# Mutating a minibinder against Aspergillus kojic acid related protein 6

The starting design is a helical, 65-residue minibinder that meets its target, Aspergillus kojic acid related protein 6, mainly through the loop after helix 1, the end of helix 3 and a short tail. Every structure and binding verdict here is computed rather than measured.

Target sequence: MFSRTIPAAARLFSTTGKPPAGIPVIVCGRTSQIGDVVREELQPEYEVTHLFLSPATAKSEIPALLRQTGSTTSTETDKSPAAIIMGGGYTQTDLQEIRAASQGPDTKPVAWLKVDPAKTPSSIPVGPEYGRAVAKRTKDRLDELVRNGGIDRDEVHFI

Starting binder sequence: MEGLSKAEREKELAKLVRQAEELVDEPTEEDEYKVRVAKELLKNGEVNEYNFYYFFYYFRSLLSL

Folding the sequences together gives this model.
Amino acid sequence: MFSRTIPAAARLFSTTGKPPAGIPVIVCGRTSQIGDVVREELQPEYEVTHLFLSPATAKSEIPALLRQTGSTTSTETDKSPAAIIMGGGYTQTDLQEIRAASQGPDTKPVAWLKVDPAKTPSSIPVGPEYGRAVAKRTKDRLDELVRNGGIDRDEVHFI
Amino acid sequence: MEGLSKAEREKELAKLVRQAEELVDEPTEEDEYKVRVAKELLKNGEVNEYNFYYFFYYFRSLLSL
Repeated sequence: MFSRTIPAAARLFSTTGKPPAGIPVIVCGRTSQIGDVVREELQPEYEVTHLFLSPATAKSEIPALLRQTGSTTSTETDKSPAAIIMGGGYTQTDLQEIRAASQGPDTKPVAWLKVDPAKTPSSIPVGPEYGRAVAKRTKDRLDELVRNGGIDRDEVHFI
Repeated sequence: MEGLSKAEREKELAKLVRQAEELVDEPTEEDEYKVRVAKELLKNGEVNEYNFYYFFYYFRSLLSL
């Protein structure tokens, strides 16, 4: 056997044996407490590659993440987000400004999921339980969009 | 009985204000103004059903994802 002695069993198990990374998403929140809960609950199907905690930072950084830039590595391409989850602490103006700043001929279309705080029962207290409730709605909608091809369209979805 | 009493509204609003001050990263000028107004209402005993619901939903949105 030469240096090509990769056994057939190794080929049957995939050469990596590692699970694929989750679909990359960006989460925009206002508190790390809730953002971290949502990140945890979206796993393993969705990988939160960036958690933004202010509208100013999200506006300044998201447009560049959506552009195809000069990098040729597949790692940078694999980190291009498929969806932006924008929390209830972001206004309609925030959403509109960030989307407008992200438009251009070089930008990848992404799904925008905007959290509607009215859809979380007022009986659920702020904290980890709140975060899990939002994450469940987010994951359910992401699953639906992935299933029906909506993840590839530049549209706003209220959740 | 399904409504909150005045005391219950004051307790809940005070809790949300403390959480906003503690947990919100990089508050905007509007966030800071809303906190100041809510604190003044609490201090002066001026919380009523209408301003309570306004600030309740403002701070819950802010403290959500």

On one side, binder D25, E26 and D31 engage target R30, L53 and S54. On the other, binder R60 hydrogen-bonds to the target loop containing P121 and I124. The binder's last residue, L65, sits in a largely hydrophobic pocket formed by target V27, I34, V38, G87 and V134. Each trial mutates the best design so far, the current lead.

## Trial 1: D31Y/R60M

Binder D31, in helix 2, forms a salt bridge with target R30, while R60 bonds to the backbone of target P121 and I124. The pair is predicted to be affinity-reducing. The variant cannot be placed reliably; losing those polar links is a plausible cause, though neither mutation is isolated.

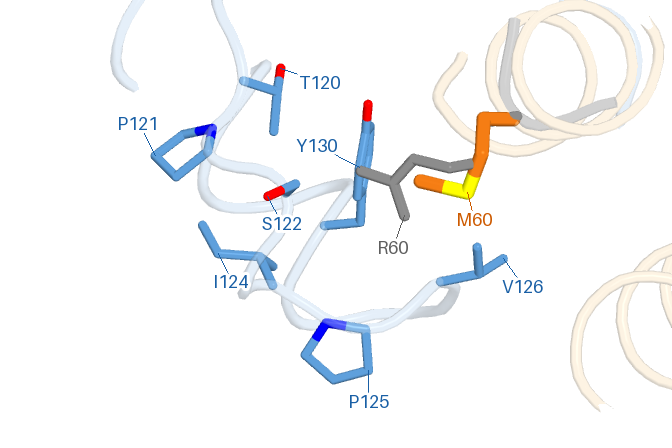
R60M beside target P121, I124 and Y130, with the old side chain gray, the new one orange and target residues blue. Only one of the repeated predictions is pictured each time, with dashes for its possible hydrogen bonds; the text follows the consensus of the predictions, so the two can differ.

## Trial 2: L23M/Y58W

Binder L23, in helix 1, rests against target T31; Y58, in helix 3, makes no consistent contact. Predicted affinity goes sharply up, and this becomes the current lead. M23 keeps target T31 and adds Q33, I34 and V126, while binder Q19, D25 and E26 pick up contacts. The longer, flexible methionine probably fits this patch better. W58 still has no steady partner, but an indirect contribution remains possible.

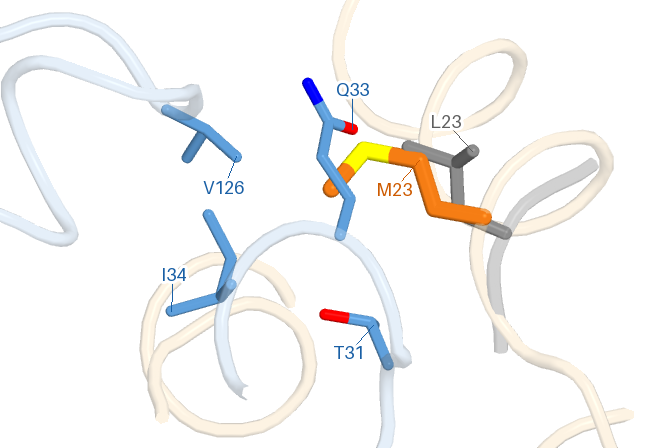
L23M among target T31, Q33, I34 and V126.

## Trial 3: V24E/L63Y

Binder loop residue V24 grazes target R30 and T31, and L63, in helix 3, leans on target V126. With these mutations, the target is expected to be held far more weakly. No dependable pose emerges, so contacts cannot tell us whether the new charge or the bulky ring is responsible.

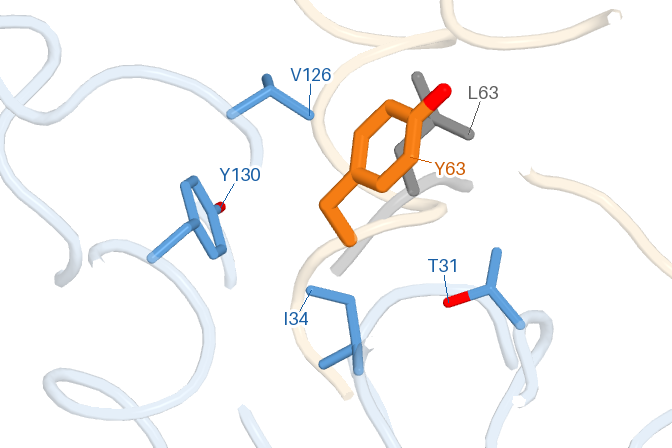
L63Y near target T31, I34, V126 and Y130.

## Trial 4: R60W/L63I

Besides bonding to the target backbone, binder R60 lies along target S122 and Y130; L63 touches target V126. According to the model, the pair greatly decreases binding. W60 contacts target S122, V126 and Y130 but makes neither of arginine's hydrogen bonds, while I63 keeps V126 and adds T31. Aromatic packing seems a poor substitute for those bonds, although I63 may share the blame.

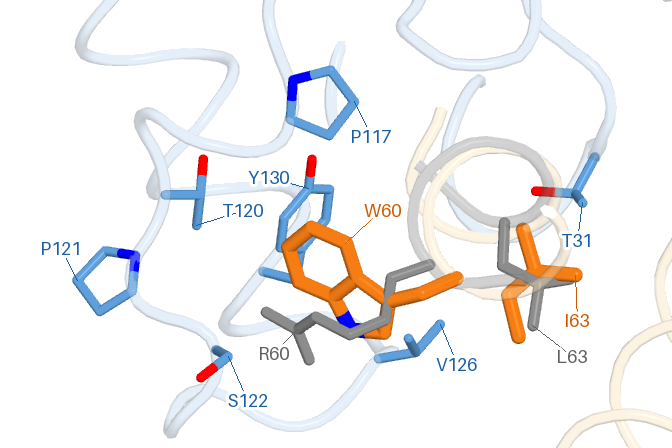
R60W/L63I with target T31, P121, S122, V126 and Y130.

## Trial 5: L62W/S64V

Binder L62, in helix 3, sits against target R30; S64, in the tail, bonds to the backbone of target G88 and touches Y130. Once mutated, the binder is predicted to grip much more loosely than the current lead. W62 stays on target R30, and V64 meets I34, V126 and Y130 without the G88 bond. Binder D25 also loses contacts, so the cost may lie in the missing bond, the added bulk or both.

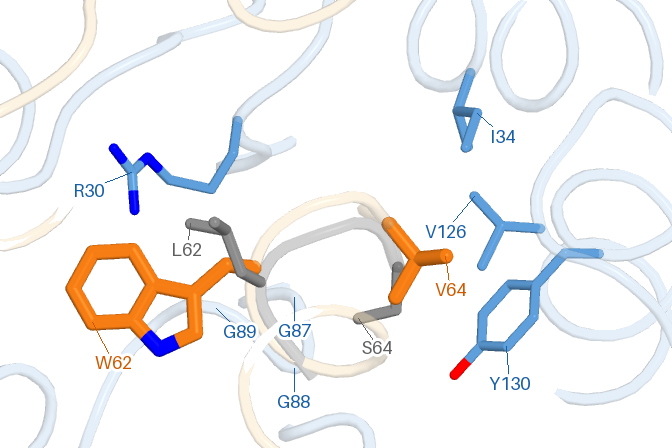
L62W/S64V around target R30, I34, G88 and Y130.

## Trial 6: V24A/D25L

Binder V24 lies at the fringe of the interface, whereas D25 hydrogen-bonds to target S32, at both backbone and side chain, and contacts L53. The prediction classes this pair as strongly affinity-reducing. A24 remains peripheral, and L25 merely brushes target R30. Leucine cannot replace the carboxylate's hydrogen bonds, which is the likelier problem.

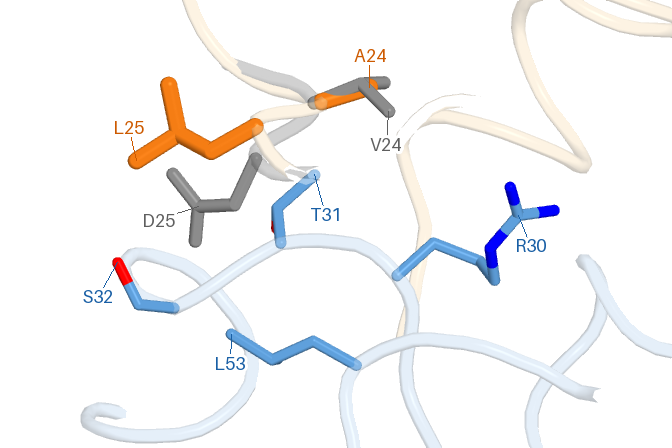
V24A/D25L beside target R30, T31, S32 and L53.

## Trial 7: L65I

Binder L65 occupies the pocket, touching target V27, V38, G87 and V134. Computed affinity goes up, and I65 joins the current lead. Isoleucine retains those contacts, adds target G29 and hydrogen-bonds through its backbone to target T31. Binder D25 and R60 also gain backbone bonds. Branching closer to the main chain apparently seats the terminus better.

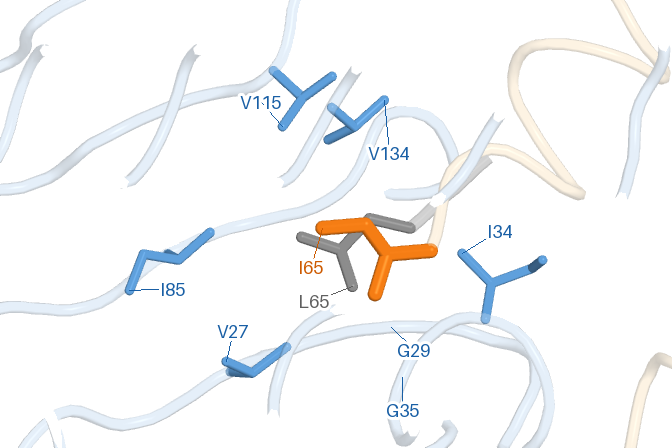
L65I among target V27, G29, I34 and V134.

## Trial 8: V24E/I65S

Binder V24 only skims target R30 and T31, while I65 sits in the pocket. Should both mutations be adopted, the predicted hold on the target is much weaker. The model finds no convincing placement. Small, polar serine would presumably leave the pocket underfilled, but V24E also appears in the unresolved variant of trial 3 and may contribute.

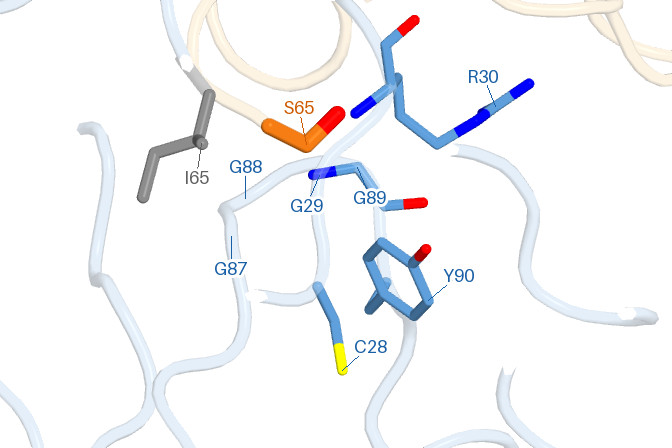
I65S laid onto the earlier design's pose, near target G29, R30 and G87.

## Trial 9: D25L/L63V

Binder D25 bonds to target R30 and S32 and touches L53; L63 contacts target V126. In the model, binding decreases steeply. V63 keeps target V126 and gains a backbone bond to T31, but L25 has only a glancing contact with R30. This second loss involving D25L points toward the aspartate, though it is never changed alone.

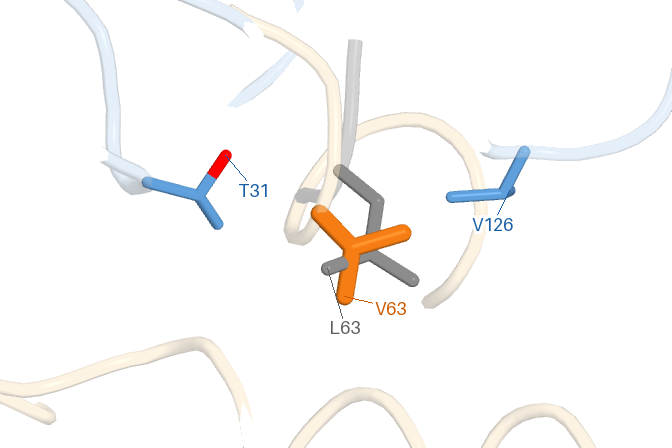
L63V beside target T31 and V126.

## Trial 10: R60N

Binder R60 reaches the backbone of target P121 and I124, lies against S122 and now also bonds to Y130 through its own backbone. With asparagine there, the expected grip is far looser than the current lead's. N60 scarcely reaches target I124, V126 and Y130, and binder M23 loses target V126. Polarity alone seems insufficient: the site probably needs arginine's length and its hydrogen-bond donors together.

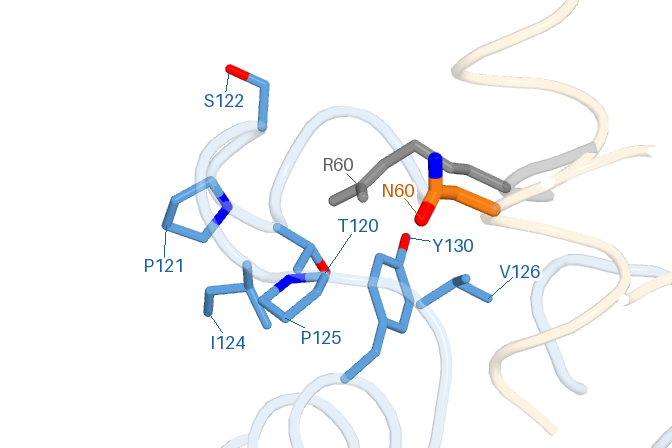
R60N facing target P121, S122, I124 and Y130.

## Trial 11: L16K/E26L

Binder L16, in helix 1, lightly touches target V126; loop residue E26 bonds to target S54 and, through its backbone, R30. The computed verdict is strongly affinity-reducing. The pose is too uncertain to explain why, though losing the S54 bond or unsettling helix 1 could each matter.

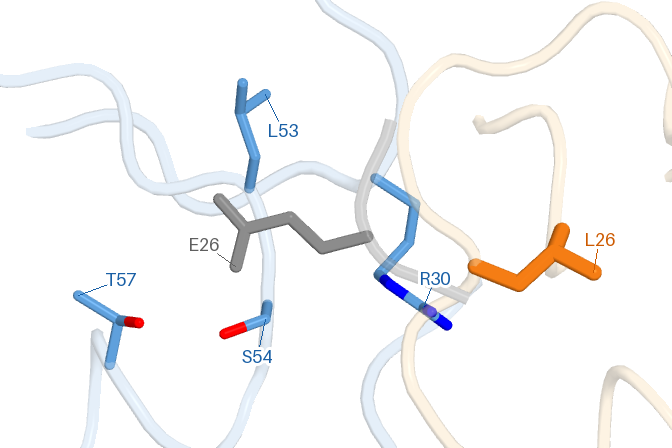
E26L laid onto the earlier design's pose, near target R30, L53 and S54.

## Trial 12: S61A/S64D

Binder S61, in helix 3, shares a backbone bond with target G89 and touches P117; S64 bonds to target G88 and rests on Y130. Predicted affinity rises, and both mutations enter the current lead. Those contacts all persist, and A61 additionally meets target G88. Alanine may nestle closer and favor the helix, while aspartate may accept a stronger hydrogen bond; their shares cannot be separated.

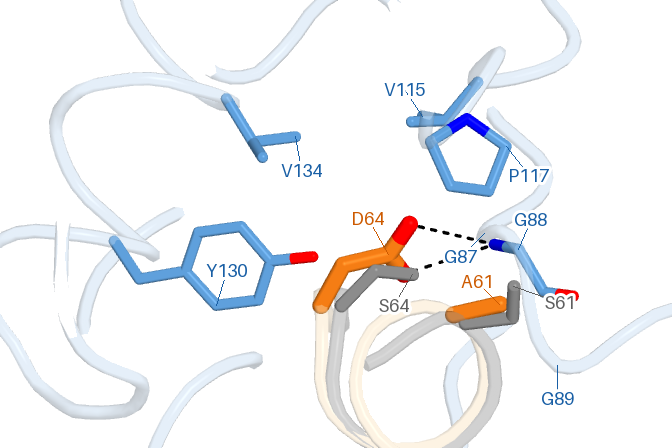
S61A/S64D with target G88, G89, P117 and Y130.

## Trial 13: I65Q

Binder I65 contacts target V27, G29, V38, G87 and V134. With glutamine in its place, the target is predicted to be held far more weakly. There is no trustworthy pose to inspect, but burying a polar amide among valines is probably costly.

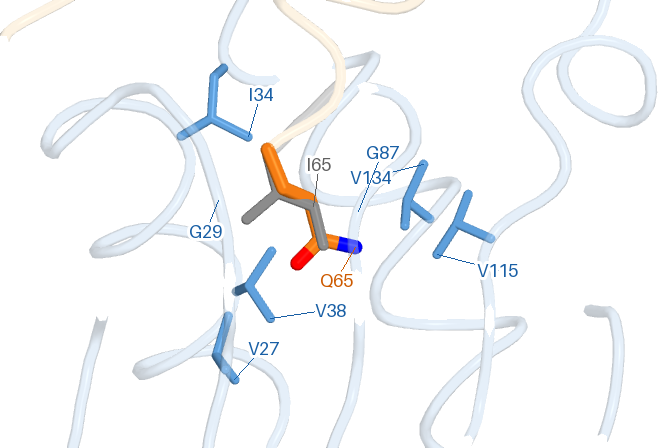
I65Q among target V27, G29, V38 and V134.

## Trial 14: M23V/L63V

Binder M23 spans target T31, I34 and V126, the last shared with binder L63. According to the model, these mutations greatly decrease binding. V23 reaches only target T31, while V63 touches T31 and V126. Binder Q19 and E26 also lose hydrogen bonds. Shortening both side chains likely leaves this patch poorly filled.

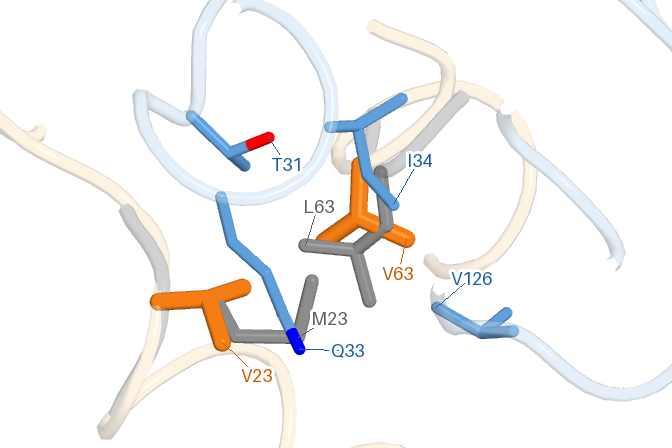
M23V/L63V against target T31, Q33, I34 and V126.

## Trial 15: D64S/I65L

These mutations restore the original tail, where binder D64 engages target G88 and Y130 and I65 fills the pocket. Once they are made, the modelled grip is looser than the current lead's. S64 keeps the same partners, whereas L65 gains target I34 but loses G29 and the T31 bonds. That echoes trial 7, although removing the aspartate may also count.

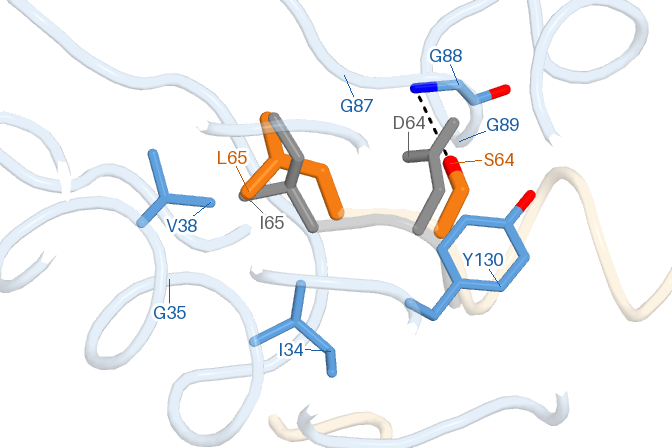
D64S/I65L near target I34, V38, G88 and Y130.

## Trial 16: M23F

Binder M23 lies across target T31, I34 and V126. The mutation is predicted to be affinity-reducing. F23 touches target T31 and Q33 but misses I34 and V126, suggesting that a rigid ring cannot follow the surface as methionine does.

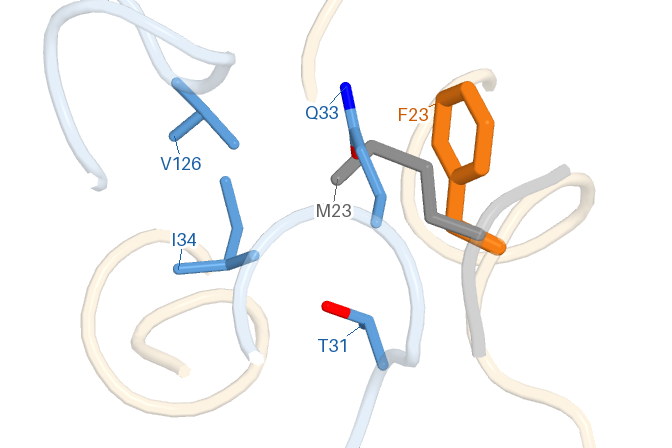
M23F beside target T31, Q33, I34 and V126.

## The final design and what this target wants

The best design overall comes from trial 12 and carries L23M/Y58W/S61A/S64D/L65I. Its interface is modelled confidently, and its predicted binding is far better than the starting design's.

Final binder sequence: MEGLSKAEREKELAKLVRQAEEMVDEPTEEDEYKVRVAKELLKNGEVNEYNFYYFFYWFRALLDI

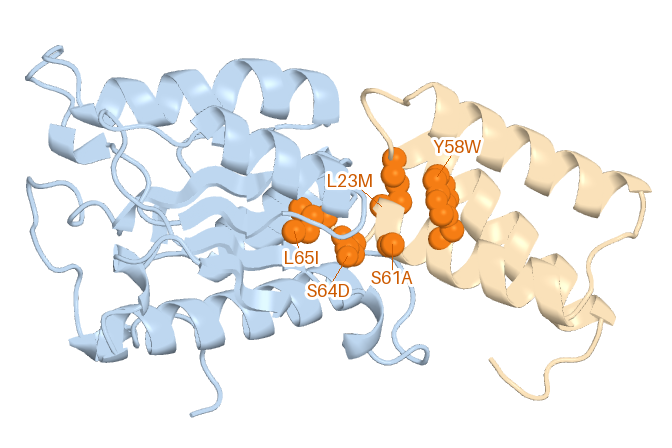
The final complex, with the target pale blue, the binder pale orange and side chains that differ from the start as orange spheres.

The predictions favor hydrophobic side chains of particular shapes: isoleucine at binder position 65 for the valine-lined pocket, and flexible methionine at 23 to span target T31, I34 and V126. They also favor arginine at 60, reaching the target's loop backbone. Single mutations support all three preferences.

Evidence from paired mutations is less direct, but favors keeping acidic binder residues at 25, 26 and 31, facing target S32, S54 and R30 respectively. It also supports leucines at 62 and 63, and small A61 together with hydrogen-bonding D64 beside target G88.

The predictions discourage polar residues at binder position 65, a short or aromatic side chain at 23 or 60, and trading hydrogen-bonding side chains for hydrophobic ones.